# Pairing a minibinder with a thioesterase domain

An exposed β-strand poses a chemical problem for a binder. Its backbone offers hydrogen bonds, but water satisfies these too, so a partner generally needs side chains that fit the surrounding surface as well. In this target, a thioesterase domain-containing protein from Mycolicibacterium mucogenicum, that surface mixes nonpolar, polar and charged residues.

Target sequence: MASSTLAIEVLQQRYDDAVTATNGLGIAARLLEFSPGRLTVTASLDRFVRPGGTIPGPVQVTLVDGLSWLLLVAHMPEGADAYTTDMSVQFLRAVPLGEVTATLVIERLGSSRAVVTTVIAPLQDPDHAIAHLVLGFALRGNRPSS

Starting minibinder, 79 residues: MDDDYLYSINIRKDPDELDDPDAQAKFTVEIPPADDGGGITKETVEEVKKELEEKMEKYKPTSLFEVFVLLLEIMYRFF

Structure prediction before any mutation:
């Protein structure tokens, strides 16, 4: 039982707590699937819609940053943490109204560094990605010895 | 608005001078304009970056998240 296979309900509660702690800047999401190195969620970005009917693409980064943190710490010892050090984001298509899915994958989880990639697509149109994100992290507490 | 490719954003926290307690954290932010004319224009990128520099000087953010929040506030006005 050394794996980080937490129940998805526990992970959901951790995420909800983290969103609350961001004092209204966090973005709620519902966790759909969690497996080693992979997290799929759905979320709505509708509350960020502008009067012209568009949603600013960068709100997707806010969603993914929090979810990437959640995914990483779920694979690390209790008390470990991750801090975002870089991001590279491609906004491929306009963000639609309604739910989007985000599929996060740990590409690298070393002792001091991690990389998480995310694809975002509309729930109703999953084959047409709207953004690709690569986030890099510095890790604390993921070493077996200090 | 071109629905194939709108723009990209690259942000990193610069690693140098992290041990100086008086140093402000530094960040590199890149928002390349669309090279095919279908996304964010060069003029918009310049306006966003100018405003971001002003906010970063005023608020002196220390984390990538704080920088991104400032950028989101600016970008919200353009989309």
């Amino acid at each position: 039982m050394a794996s980080s296979t937490l129940a998805i309900e526990v992970l959901q509660q951790r995420y909800d707590d983290a969103v609350t702690a961001t004092n209204g800047l966090g973005i709620a999401a519902r966790l759909l699937e969690f497996s080693p190195g992979r997290l799929t969620v759905t979320a709505s970005l509708d509350r960020f819609v502008r009067p012209g009917g568009t949603i600013p693409g960068p709100v997707q980064v806010t969603l993914v940053d929090g979810l990437s943190w959640l995914l990483l710490v779920a694979h690390m010892p209790e008390g470990a943490d991750a801090y975002t050090t870089d991001m590279s984001v491609q906004f491929l298509r306009a963000v639609p109204l309604g739910e989007v899915t985000a599929t996060l994958v740990i590409e690298r989880l070393g002792s001091s560094r991690a990389v998480v990639t995310t694809v975002i697509a509309p729930l109703q149109d999953p084959d047409h990605a709207i953004a690709h994100l690569v986030l890099g992290f510095a890790l604390r507490g993921n070493r077996p010895s200090s | 608005m071109d629905d194939d490719y709108l723009y990209s954003i690259n942000i990193r926290k610069d690693p140098d001078e992290l041990d100086d307690p008086d140093a402000q954290a530094k960040f590199t932010v890149e928002i390349p304009p669309a090279d095919d004319g279908g996304g964010i224009t060069k003029e918009t990128v310049e306006e966003v970056k100018k405003e971001l520099e002003e906010k970063m000087e005023k608020y002196k953010p220390t984390s990538l998240f704080e920088v991104f929040v400032l950028l989101l506030e600016i970008m919200y006005r353009f989309f």

All structures and binding outcomes here come from computational prediction, not from measurement.

At the start, the binder's first strand pairs with the target backbone at T85, M87, V89 and F91. The binder's second helix lies alongside, reaching target L25, R50, P56, P58 and V61. Every substitution is in the binder, and each variant is built from and compared with the working design, the best so far.

## Y76A

What happens when helix residue Y76 is cut back to alanine?

Result: Predicted binding is unchanged, so the working design stays. Alanine gives up the packing against target P56 but keeps the backbone hydrogen bond to target R50. The ring appears dispensable.

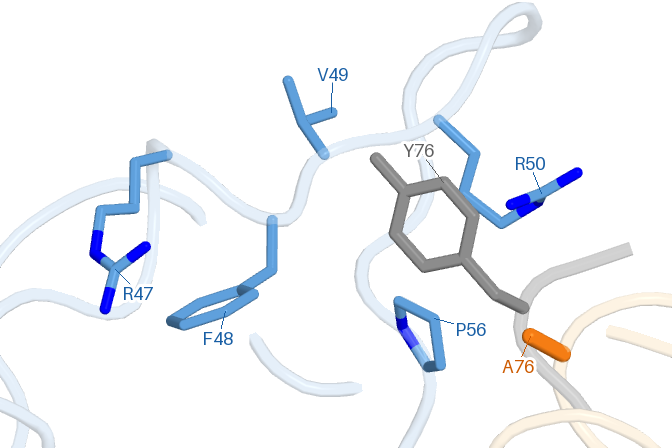
Y76A near target R50 and P56, with the old side chain gray, the new one orange and target residues blue. In every panel, a dashed line is a polar contact in that particular model; the text goes by what most predictions agree on, which may be fewer bonds.

## Y5F + I11T

What follows from removing a loop hydroxyl and adding one in the strand?

Result: Predicted binding is reduced, and the pair is dropped. Y5 had a backbone hydrogen bond with target L92, while I11 both paired with and packed against target M87. The variant cannot be placed reliably. Smaller, polar threonine may suit methionine poorly, but neither substitution is tested alone.

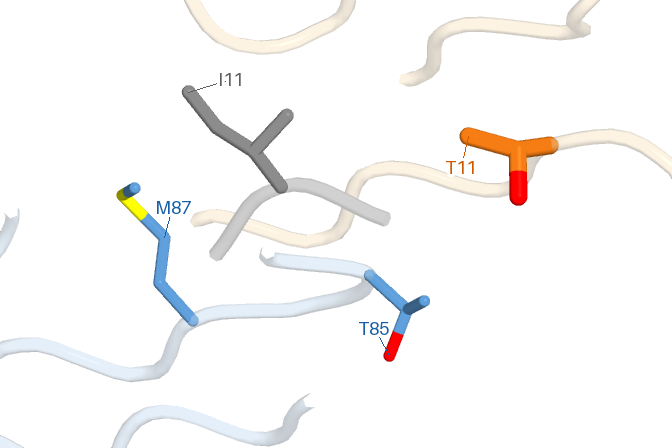
I11T near target T85 and M87, with the variant laid onto the earlier design's pose.

## I9T + F79M

How does the binder respond to threonine in its strand and methionine at its C-terminus?

Result: The pair reduces predicted binding and is set aside. I9 had paired with target V89 and rested against target F91, and F79 had covered target P56. The new arrangement is too uncertain to read. Poorer nonpolar packing at either position is a possible cause.

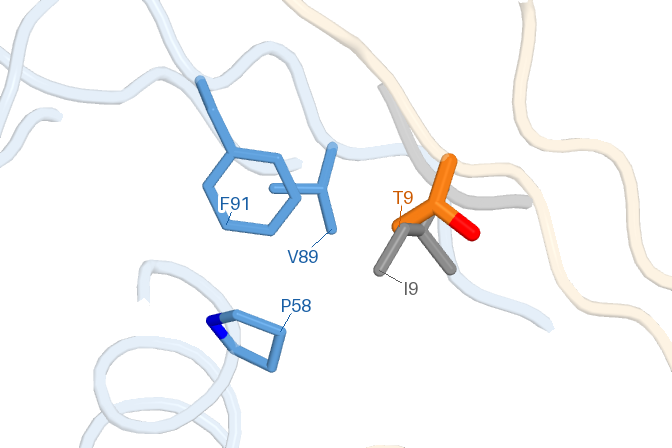
I9T beside target P58, V89 and F91.

## S8T + L64S

What do threonine in the strand and serine in the helix do together?

Result: Predicted binding is unchanged, and neither is kept. T8 only grazes target Q90, where serine had packed. L64 lay against target T84, D86 and M87, whereas S64 contacts T84 and T85 and hydrogen-bonds to their backbone. Polar contacts may be compensating for lost packing.

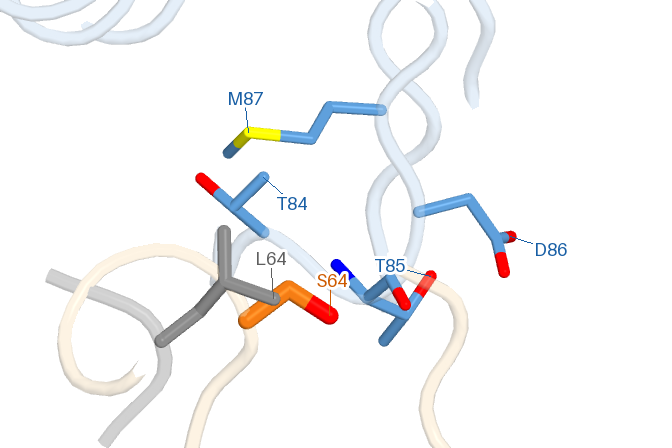
L64S beside target T84, T85, D86 and M87.

## Y76W

What does a larger ring do at position 76?

Result: There is no change in predicted binding, so tyrosine stays. Tryptophan retains the contact with target P56 and the backbone bond to target R50, and adds packing on target F48 and R50. Since alanine fares similarly, bulk alone seems to matter little here.

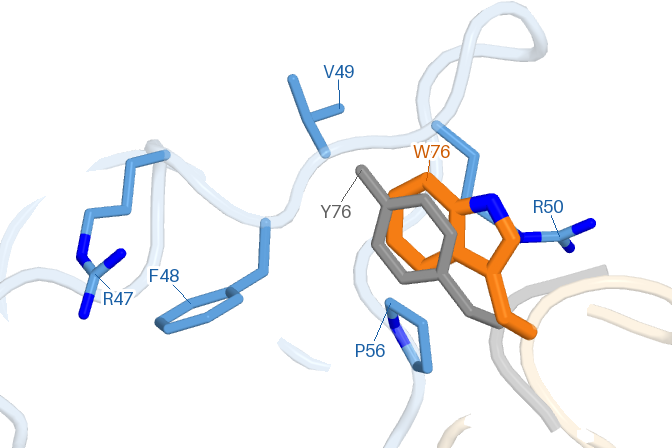
Y76W near target F48, R50 and P56.

## Y5R + Y7L

What happens when these tyrosines become arginine and leucine?

Result: Predicted binding is unchanged, and the working design stands. R5 loses the backbone bond with target L92, but L7 pairs with and packs against target F91 as tyrosine did. Binder S8 trades packing on target Q90 for a hydrogen bond. An aliphatic side chain appears adequate at position 7.

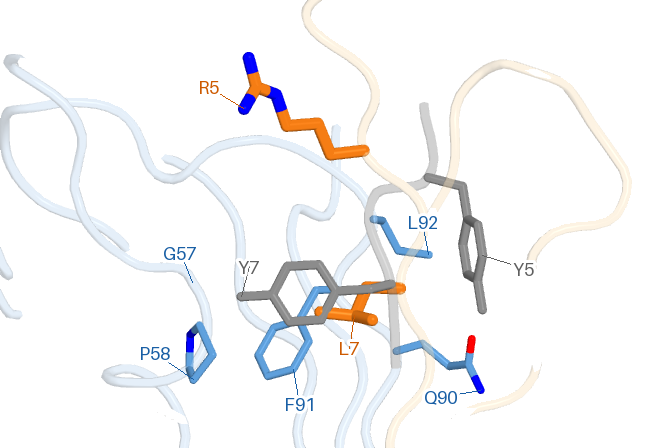
Y7L and Y5R near target Q90, F91 and L92.

## D16P + F65T

What comes of proline in a loop and threonine in the helix?

Result: Predicted binding is improved, and this becomes the working design. D16 had no lasting contact, whereas P16 packs against target T85 and R113. Binder K13 also settles against T85. Binder position 65 exchanges packing on target L25 for a hydrogen bond to target D65. Proline may stiffen the loop, and a hydroxyl suits a carboxylate, but their contributions cannot be separated.

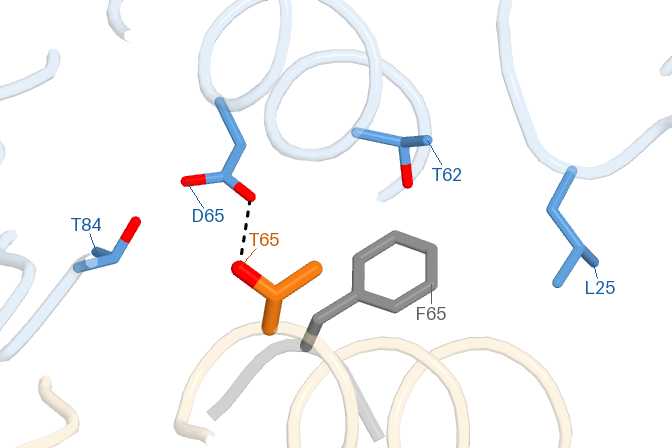
F65T near target L25, T62, D65 and T84.

## I9V + R12L

How does the strand fare with valine at 9 and leucine at 12?

Result: Predicted binding is reduced, so both are discarded. In the working design, I9 reaches target P58 as well as F91. Valine keeps F91 and the strand pairing but loses P58. R12 lay against target D86, which leucine hardly reaches and cannot complement in charge. Either loss could matter.

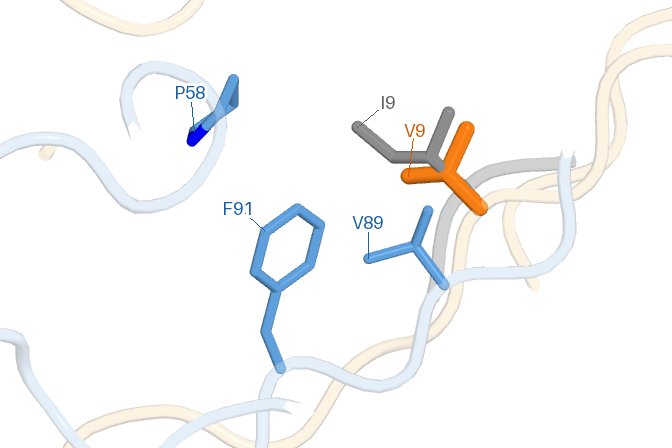
I9V beside target P58, V89 and F91.

## Y76M

What does a flexible, nonpolar side chain do at position 76?

Result: Methionine improves predicted binding and joins the working design. It keeps the backbone bond to target R50 and the packing on target P56. It gives up tyrosine's packing on target F48 and R50, along with a hydrogen bond to the F48 backbone. These contacts do not explain the gain, and alanine and tryptophan were tried in an earlier background.

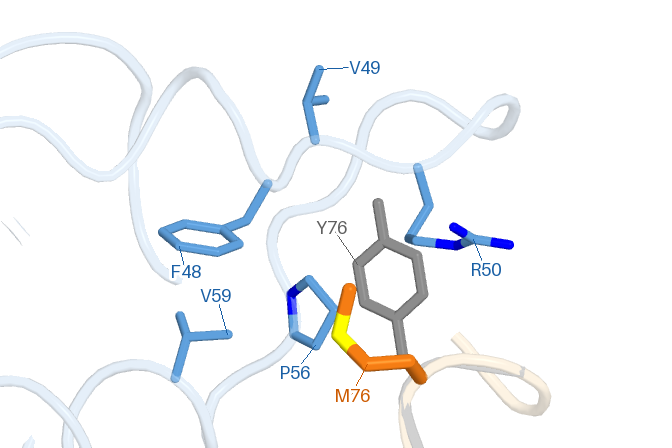
Y76M near target F48, R50, P56 and V59.

## I9V + L64S + F79Y

What happens when valine at 9 and serine at 64 accompany a terminal tyrosine?

Result: Predicted binding is greatly reduced, and none is kept. The original residues packed on target P58 and F91 (I9), T84 through M87 (L64), and P56 (F79). No dependable binding geometry emerges. L64S was tolerated in another combination, so disturbing several contacts at once may be the problem.

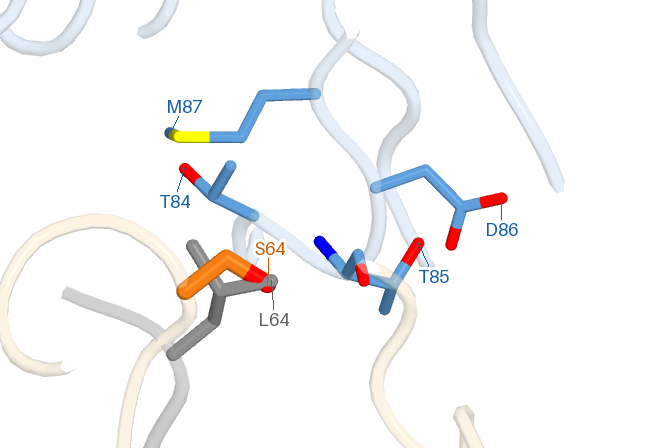
L64S next to target T84 through M87.

## K13D

What is the effect of reversing the charge at the end of the strand?

Result: This single substitution sharply reduces predicted binding, so lysine stays. Aspartate still pairs with and packs against target T85. Elsewhere, binder I11 loses target M87 packing and binder P16 loses T85, while binder D4 gains a salt bridge with target R93 and binder Y5 gains contacts with target Q90. Repulsion from target D86, or aspartate's poor fit to strands, may shift the interface.

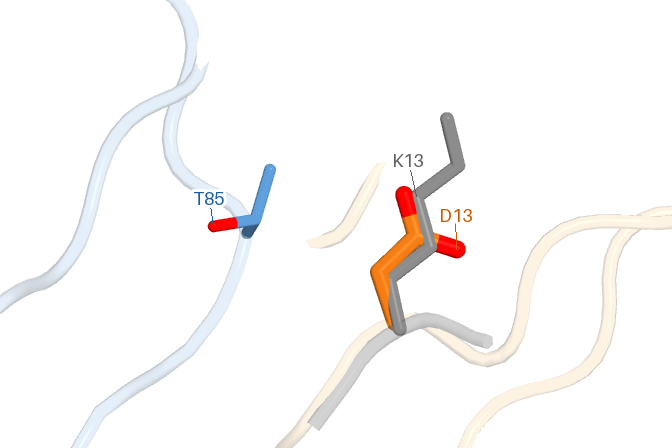
K13D beside target T85.

## N10I + F79Y

What do isoleucine in the strand and tyrosine at the terminus bring?

Result: The pair leaves predicted binding unchanged and is not adopted. I10 cannot make asparagine's hydrogen bond to target S88. Y79 extends from target P56 to R50 and P58, and binder E17 gains contact with target A138. The gains and losses may cancel, or each may be minor.

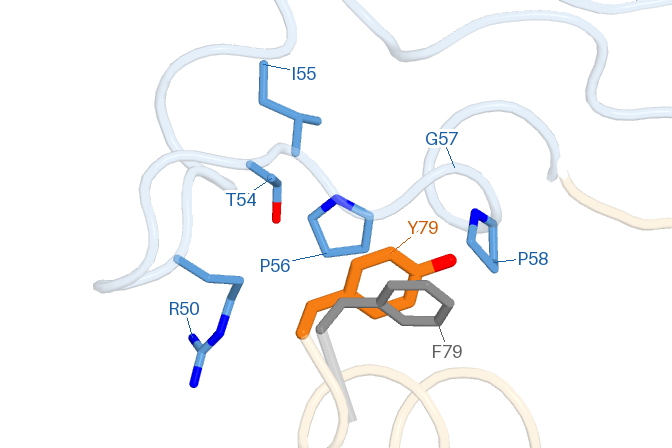
F79Y near target R50, P56 and P58.

## L72Y

How does an aromatic ring fare in place of this helix leucine?

Result: Predicted binding is reduced by a wide margin, and leucine remains. L72 sat against target P58 and V59. Tyrosine keeps V59 and reaches target L25, F48 and P56, but leaves P58. Binder I11 and F79 also lose their packing on target M87 and P56, respectively. The ring probably displaces the helix from a better fit.

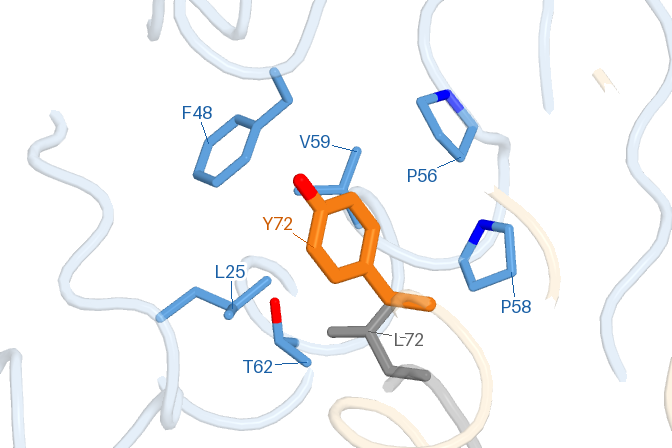
L72Y among target L25, F48, P56, P58, V59 and T62.

## D4T + Y5R + L64M

What follows from a less acidic N-terminal loop plus methionine at 64?

Result: The trio greatly reduces predicted binding and is dropped. Positions 4 and 5 only skim the region around target R93, before and after. M64 keeps target T84, T85 and M87 but loses D86, and binder F68 comes off target P58. A shifted helix is plausible, though no single substitution can be blamed.

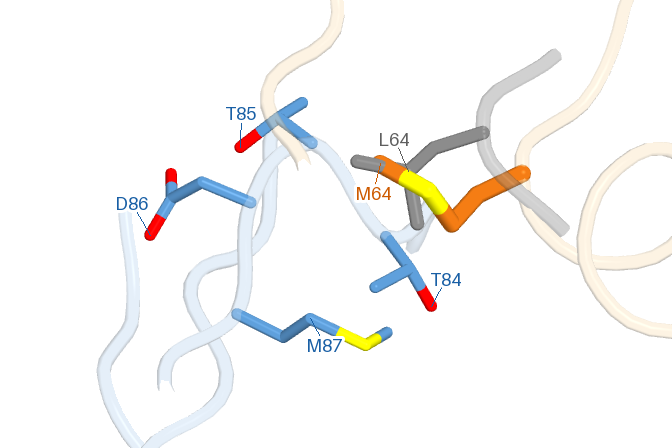
L64M beside target T84, T85, D86 and M87.

## M75F

What happens when this helix methionine becomes phenylalanine?

Result: Predicted binding is reduced, so M75 is retained. Both side chains pack against target P58, and binder E17 gains contact with target A138. The contacts offer no clear explanation, though a rigid ring may adapt less well than methionine.

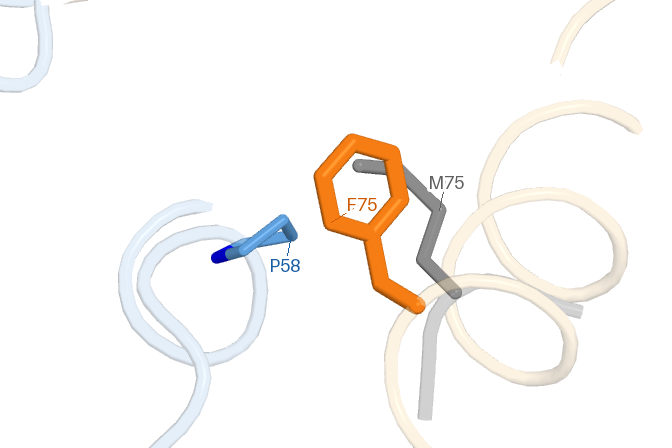
M75F beside target P58.

## D2K + S8K + G39E

What do two lysines and a glutamate do together?

Result: Predicted binding is improved, and all three enter the working design. K8 packs against target Q90, which serine only brushed in the preceding design. Position 2 still has no stable contact, and E39 just reaches target A94. Binder L6 gains packing on target F91, and binder Y7 on target P58. The strand may sit more snugly, but credit belongs to the group.

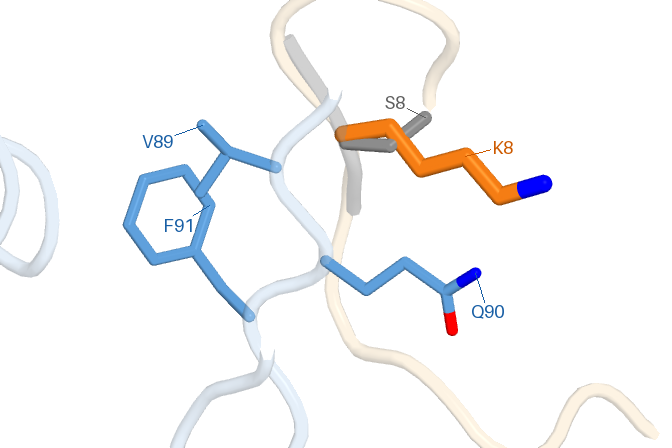
S8K beside target V89, Q90 and F91.

## F68L + M75F + F79L

What comes of redistributing the rings along the helix and terminus?

Result: The combination reduces predicted binding and is not kept. L68 retains target V61 and M87 but trades target P58 for target D65. F75 touches target P56 as well as P58, while L79 swaps P56 packing for a backbone bond to target R50. Binder Y7 and I9 also lose P58. Uncovering that proline may be costly, although M75F was already unfavorable alone.

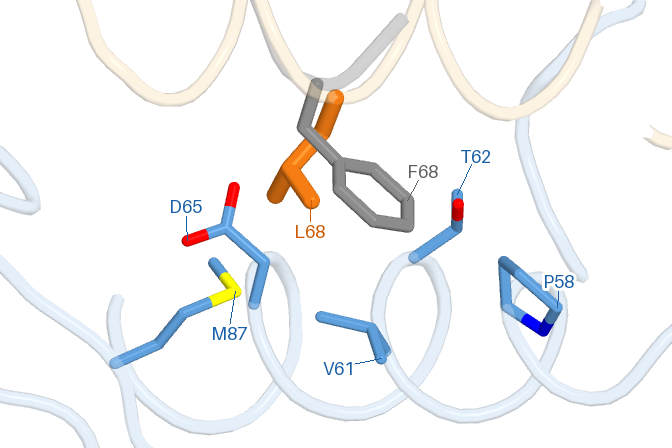
F68L near target P58, V61, T62, D65 and M87.

## The final design

The best design carries D2K + S8K + D16P + G39E + F65T + Y76M. Its predicted binding is greatly improved over the start, and its interface is modelled with confidence. That model also shows M76 against target F48 and a salt bridge from binder D19 to target R140.

Final sequence: MKDDYLYKINIRKDPPELDDPDAQAKFTVEIPPADDGGEITKETVEEVKKELEEKMEKYKPTSLTEVFVLLLEIMMRFF

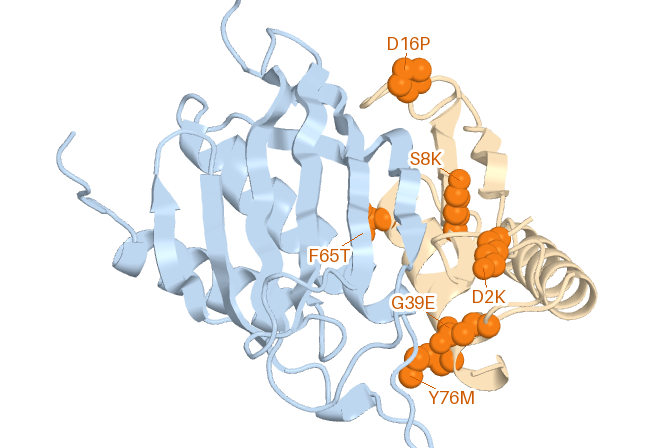
The final complex, with the target pale blue, the binder pale orange and side chains that differ from the start as orange spheres.

## What this target wants from a binder

The predictions favor a strand paired with target T85, M87, V89 and F91, backed by nonpolar side chains. Binder I9 covers target P58 and F91, binder I11 covers target M87, and position 7 can take tyrosine or leucine. Every variant that shrinks I9 or I11 has reduced predicted binding, though each carries other substitutions. Near target D86, the predictions favor keeping binder R12 and K13, and clearly disfavor aspartate at 13.

On the helix, they favor binder F68, L72 and M75 around target P58, with L64 against the target strand and M76 and F79 by target P56. Tyrosine at 72 and phenylalanine at 75 are best avoided, and a larger ring at 76 brings no predicted benefit.

At the margins, the predictions favor binder P16 by target T85, binder T65 donating a hydrogen bond to target D65, and binder K8 along target Q90, each supported only as part of a combination. Throughout, they favor side chains that preserve the fit of strand and helix over those that simply reach more of the target.